User: This site asks a binder to do two jobs at once: cover a greasy, helical surface and satisfy the charged and polar groups around it. The target is a carboxymuconolactone decarboxylase family protein from unclassified Streptomyces, and the binder is a small helical protein of 87 residues. Here are the two chains.

Target sequence: MHDEEHMQRYARGTEIIERTFGIEADAVLGPISEAVPDLSRYVAEFAYGDVYSRPGLSAEQRSLITIALLASMGDCAKEITAHVHGALNQGVSPAEIVETLIHTTVYSGFPRSLNAMHTVRAVFIERGIAFPARASQISEQLSREKDMS

Starting binder sequence: SSSLSNLTDAELEQRWMVFYAVMDMLGLTDGLSDEEIELVRQAYILVGKGKNKEARKIVKKLKKKGNPNLDYHARFFTRLMKKKAKQ

On the target, Phe21, Ile23, Ala27, Val28, Pro31 and Ile32 offer the greasy surface, while Glu24, Asp26, Glu34, Lys78 and Arg127 carry charge nearby. The binder meets them mainly with helix 1 and helix 4. How far can I trust what we say about each change?

Advisor: As far as a model allows: the structures and the effects are both computed from the modelled interface, and no experiment has tested them.

User: Start in the middle of helix 1, with threonine in place of Val18. The valine lies against the target's Phe21, Ile23 and His85. What happens?

Advisor: Predicted affinity increases, so this mutant becomes the running best. Thr18 keeps all three of those contacts and adds hydrogen bonds to the target's Asn89 and Arg127. The likely reason is that threonine has a hydroxyl group for those polar neighbours, which valine lacks.

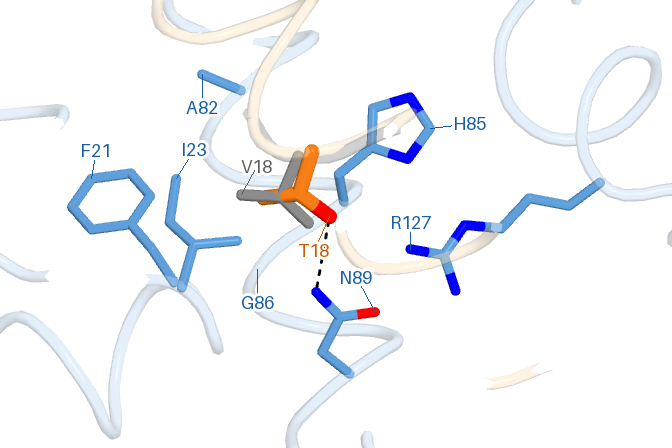
Threonine in place of Val18 (old side chain gray, new one orange), with the target's Phe21, Ile23, Ala82, His85, Gly86, Asn89 and Arg127 in blue. These views use one predicted model apiece and draw its polar contacts as dashes; the text counts only contacts that most of the models share.

User: Next, a double mutant: phenylalanine in place of Leu28, in the loop after helix 1, and tryptophan in place of Phe76 on helix 4. Leu28 touches the target's Pro31, and Phe76 covers Asp26 and Ala27.

Advisor: Predicted affinity is essentially unchanged, and the running best stays. Phe28 reaches Glu34 as well as Pro31. Trp76 rests on Glu24 and Ala27 and hydrogen-bonds to Asp26, but the binder's Phe19 loses its contact with Ile23. That loss may offset the gains, though the pair can't be separated here.

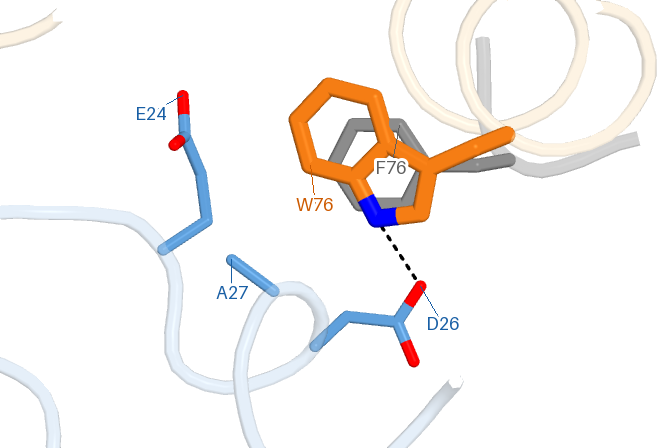
Tryptophan in place of Phe76, with the target's Glu24, Asp26 and Ala27.

User: What about alanine in place of Asp24? This helix 1 residue forms a salt bridge with the target's Lys78.

Advisor: Predicted affinity holds level, and the running best is kept. Ala24 only grazes Lys78, and the salt bridge is gone. Perhaps that charge pair contributes little overall.

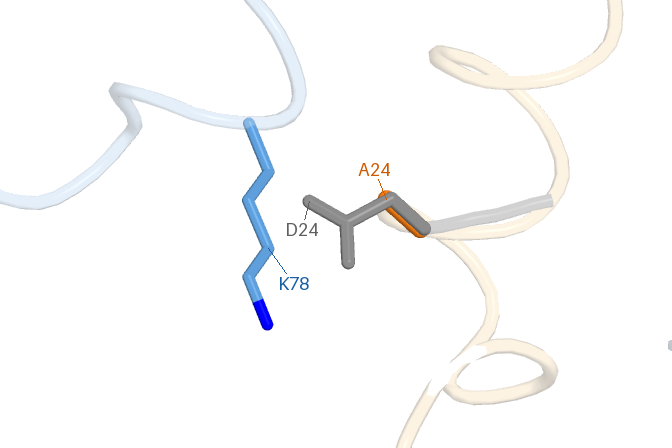
Alanine in place of Asp24, with the target's Lys78.

User: Now two changes together: asparagine in place of Met17 on helix 1, and arginine in place of Leu80 on helix 4. Met17 covers the target's His85 and Glu126, and Leu80 lies against Glu24.

Advisor: Predicted affinity decreases, so the mutant is dropped. Asn17 keeps Glu126 but loses His85. Arg80 gains a salt bridge with Glu24, while the binder's Arg15 and Arg79 lose theirs with Glu24 and Asp26. The new positive charge may simply be competing with those already there, but the prediction doesn't say which change does the harm.

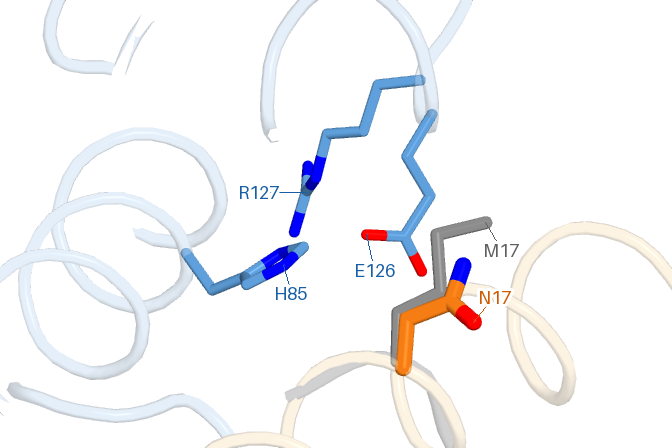
Asparagine in place of Met17, with the target's His85, Glu126 and Arg127.

User: Suppose helix 1 takes valine in place of Thr18 and serine in place of Ala21. Thr18 has the contacts you described, and Ala21 sits against the target's Thr81 and Ala82.

Advisor: The predicted affinity of this mutant decreases, and the running best keeps Thr18 and Ala21. Val18 still touches Phe21, Ile23 and His85 but loses the hydrogen bonds to Asn89 and Arg127. Ser21 keeps its neighbours. The lost hydrogen bonds are the likelier cause, since the first mutant tested that position alone, but a cost from serine isn't excluded.

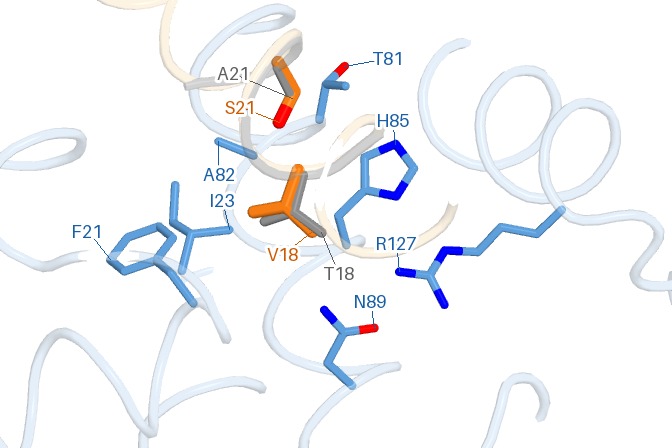
Valine in place of Thr18 and serine in place of Ala21, with the target's Phe21, Ile23, Thr81, Ala82, His85, Asn89 and Arg127.

User: Let's reverse a charge: glutamate in place of Arg15, near the start of helix 1. The arginine touches the target's Ile23, hydrogen-bonds to the backbone of Gly22 and forms a salt bridge with Glu24.

Advisor: Predicted affinity barely moves, and the running best stands. Glu15 keeps only the Ile23 contact. Elsewhere, Phe19 loses Ile23 and Tyr44 loses its hydrogen bond to Glu24, but the binder's Lys83 picks up a salt bridge with Glu24. That replacement may soften the loss of Arg15.

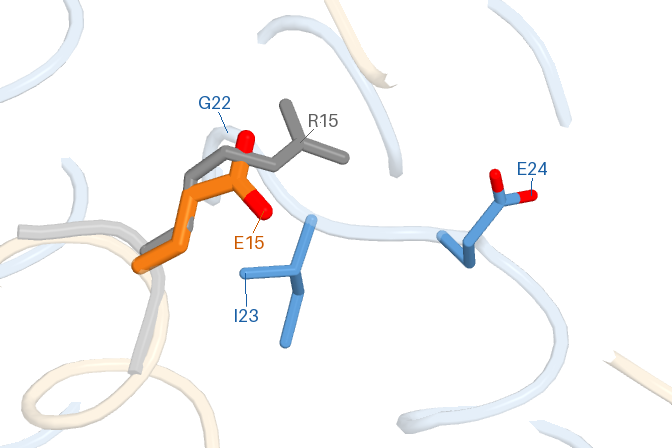
Glutamate in place of Arg15, with the target's Gly22, Ile23 and Glu24.

User: Back on helix 4, how does arginine in place of Phe76 fare? The phenylalanine covers the target's Asp26 and Ala27.

Advisor: It makes no real difference to predicted affinity, so Phe76 remains. Arg76 forms salt bridges with Glu24 and Asp26, as its charge suits. In exchange, Phe19 loses Ile23, and both Tyr44 and Leu80 lose Glu24. Gains and losses probably balance.

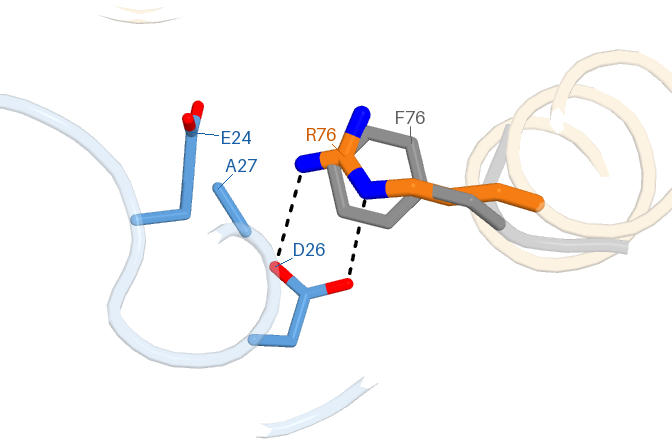
Arginine in place of Phe76, with the target's Glu24, Asp26 and Ala27.

User: Try another pair: lysine in place of Leu28 in the loop, and leucine in place of Lys84 near the end of helix 4. Leu28 touches the target's Pro31, and Lys84 just brushes Glu24.

Advisor: Predicted affinity increases, and the running best now carries Lys28 and Leu84 along with Thr18. Lys28 still touches Pro31, while Leu84 has no lasting contact with the target. These contacts don't explain the gain, and neither change can be given the credit alone.

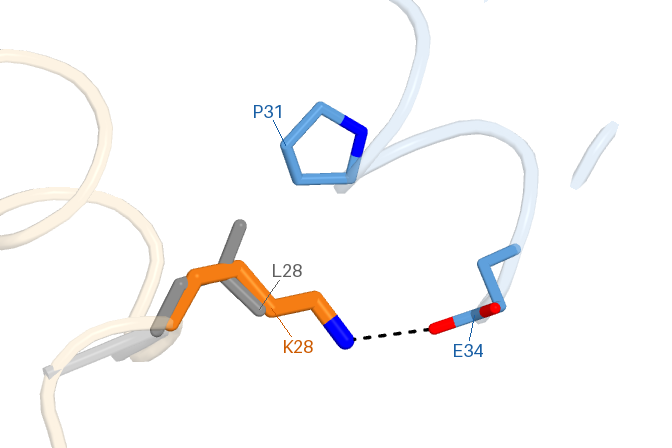
Lysine in place of Leu28, with the target's Pro31 and Glu34.

User: On helix 1, consider phenylalanine in place of Arg15 with proline in place of Val22. Arg15 has its contacts with Gly22, Ile23 and Glu24, and Val22 is buried against the target's Phe21, Ile23 and Val28.

Advisor: Predicted affinity decreases sharply, and the mutant is discarded. The model no longer places the binder reliably on the target, so there are no new contacts to read. Proline is a well-known helix breaker, which makes it the prime suspect, although the two changes aren't separated.

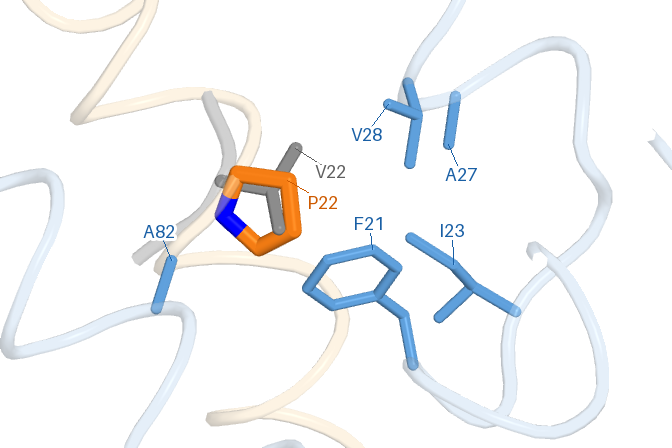
Proline in place of Val22, with the target's Phe21, Ile23, Ala27, Val28 and Ala82.

User: What does lysine in place of Ser2 do? That serine is in the leading loop and has no lasting contact with the target.

Advisor: Predicted affinity stays where it was, as does the running best. Lys2 finds no lasting partner either, so the position appears to lie outside the working interface.

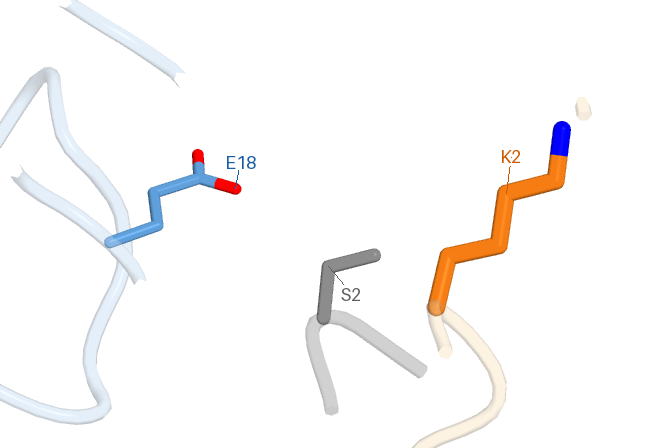
Lysine in place of Ser2, with the target's Glu18.

User: And alanine in place of Leu4, in the same loop? The leucine lightly brushes the target's Glu24.

Advisor: There is no meaningful shift in predicted affinity, and Leu4 is retained. Ala4 leaves the target altogether, and Arg15 loses its hydrogen bond to the Gly22 backbone. The leucine's contact was slight to begin with, so little may be lost with it.

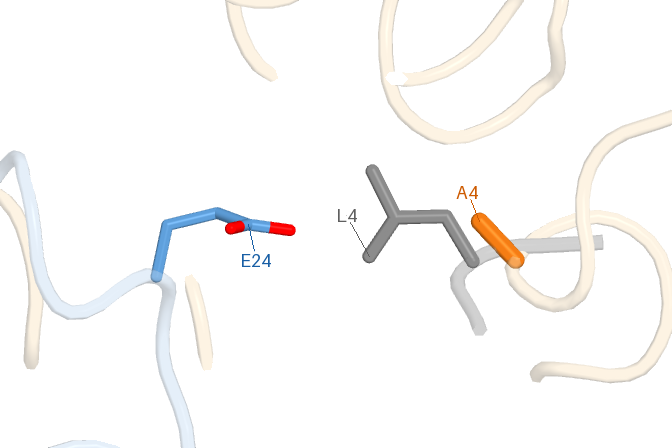
Alanine in place of Leu4, with the target's Glu24.

User: Return to Arg15, with its contacts to Gly22, Ile23 and Glu24. What if methionine takes its place?

Advisor: Predicted affinity is about the same, and the running best keeps its arginine. Met15 has no charge to pair with Glu24 and makes only light contact with Gly22 and Ile23. The arginine's polar contacts may be worth little on balance.

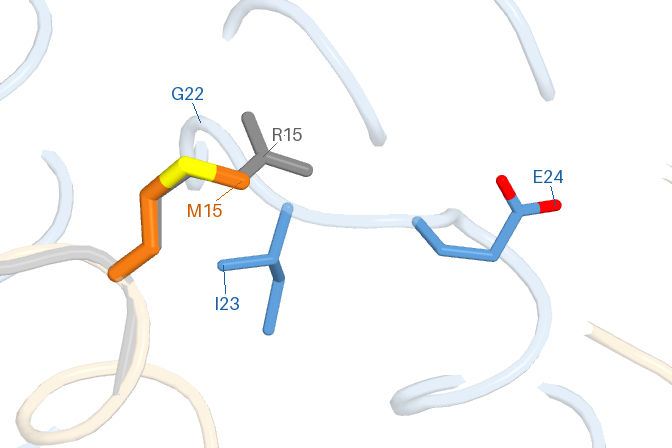
Methionine in place of Arg15, with the target's Gly22, Ile23 and Glu24.

User: Then a much smaller side chain there: serine in place of Arg15, giving up the same contacts?

Advisor: Predicted affinity again matches the running best, which is left as it is. Ser15 merely skims Gly22 and Ile23. Neither size nor charge seems decisive at this position.

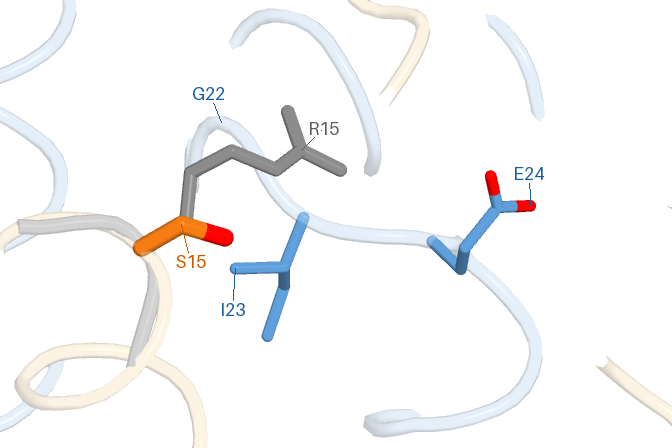
Serine in place of Arg15, with the target's Gly22, Ile23 and Glu24.

User: Now glutamine in place of Leu26, late in helix 1, and tyrosine in place of Arg75 on helix 4. Leu26 covers the target's Val28, Pro31 and Ile32, and Arg75 forms a salt bridge with Glu34.

Advisor: Predicted affinity remains level, so neither change is carried forward. Gln26 keeps Pro31 and hydrogen-bonds to the backbone of Ala27, while Tyr75 makes no lasting contact. Around them, Val22 gains Ala27 and Lys83 gains a salt bridge with Asp26, but Tyr72 loses Gly30 and Arg79 loses Asp26. The new polar contacts may compensate for the lost ones.

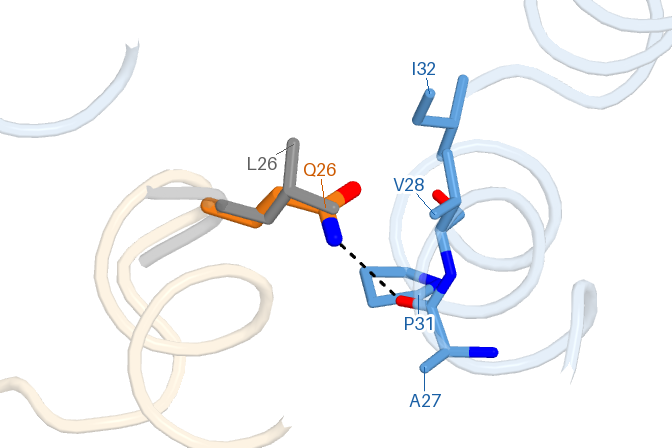
Glutamine in place of Leu26, with the target's Ala27, Val28, Pro31 and Ile32.

User: How about glutamate in place of Lys83 on helix 4, which grazes the target's Glu18?

Advisor: Predicted affinity shows no clear change, and Lys83 stays. Glu83 has no lasting contact with the target, as might be expected of a negative charge near Glu18. The lysine's own contact was slight.

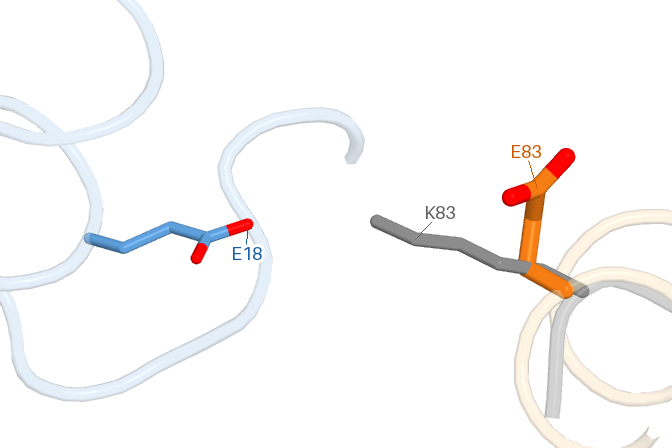
Glutamate in place of Lys83, with the target's Glu18.

User: And leucine in place of Met17, which covers the target's His85 and Glu126?

Advisor: Predicted affinity is effectively equal, so the running best keeps methionine. Leu17 touches the same two residues, probably because both side chains are greasy and of similar size.

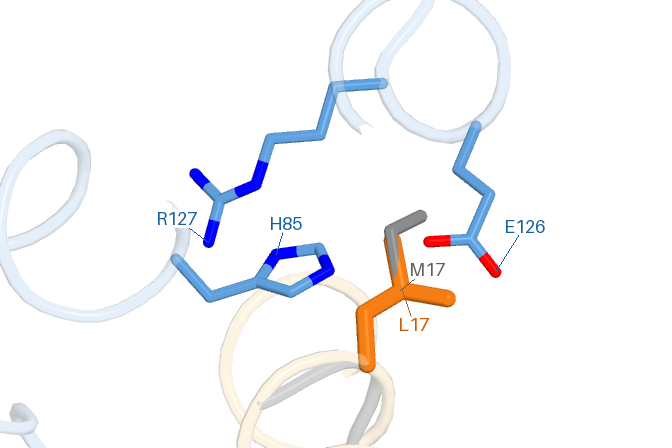
Leucine in place of Met17, with the target's His85, Glu126 and Arg127.

User: One more pair on helix 1: lysine in place of Arg15 and glutamine in place of Met23. Arg15 has its usual contacts, and Met23 touches the target's Ala27 and Pro31.

Advisor: Predicted affinity neither rises nor falls noticeably, and the running best is unchanged. Lys15 keeps the hydrogen bond to the Gly22 backbone but not the other contacts. Gln23 trades its greasy contacts for a hydrogen bond to the backbone of Ala27, which may balance their loss.

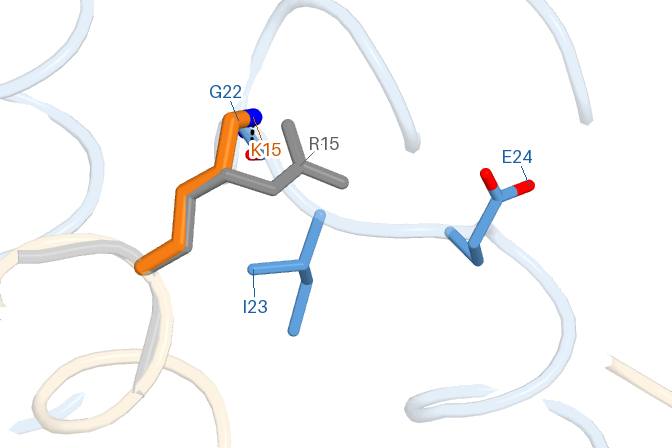
Lysine in place of Arg15, with the target's Gly22, Ile23 and Glu24.

User: Which design comes out on top?

Advisor: The one carrying Thr18, Lys28 and Leu84, whose predicted affinity is higher than the starting design's and whose modelled interface is confident.

Final binder sequence: SSSLSNLTDAELEQRWMTFYAVMDMLGKTDGLSDEEIELVRQAYILVGKGKNKEARKIVKKLKKKGNPNLDYHARFFTRLMKKLAKQ

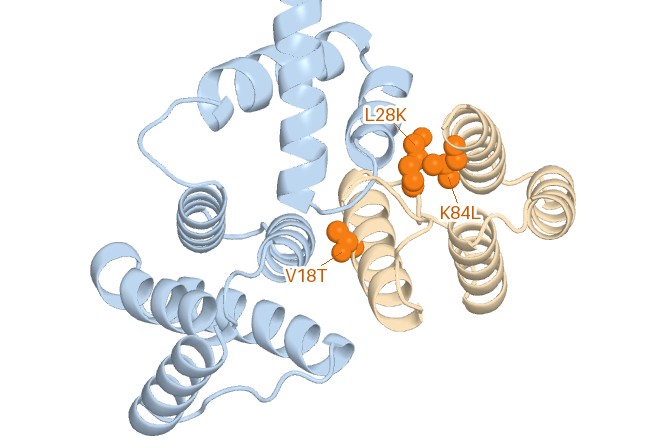
The whole final complex, target pale blue and binder pale orange, with the side chains that differ from the start as orange spheres.

User: So what does this target want from a binder?

Advisor: The predictions favor an intact helix 1 laid along the greasy surface, with helix 4 beside it. Position 18 gives the clearest lesson: it wants a side chain that can touch Phe21, Ile23 and His85 while hydrogen-bonding to Asn89 and Arg127, and threonine does both. Position 17 accepts methionine or leucine; asparagine appears only in a losing pair, so its own cost is uncertain. Lysine at 28 with leucine at 84 is favored as a pair, for reasons the contacts don't reveal.

Other positions are forgiving. Arginine, glutamate, methionine and serine at 15 all score alike, so its salt bridge with Glu24 isn't essential. Nor is the one from Asp24 to Lys78. Position 76 takes phenylalanine or arginine, greasy or charged. Adding another arginine beside the target's acids is no sure gain, since existing salt bridges can be lost.

What to avoid, above all, is proline within helix 1: the one mutant that has it loses its predicted placement, though phenylalanine at 15 changes alongside it. It is also wise not to give up Thr18's hydrogen bonds for a purely greasy side chain.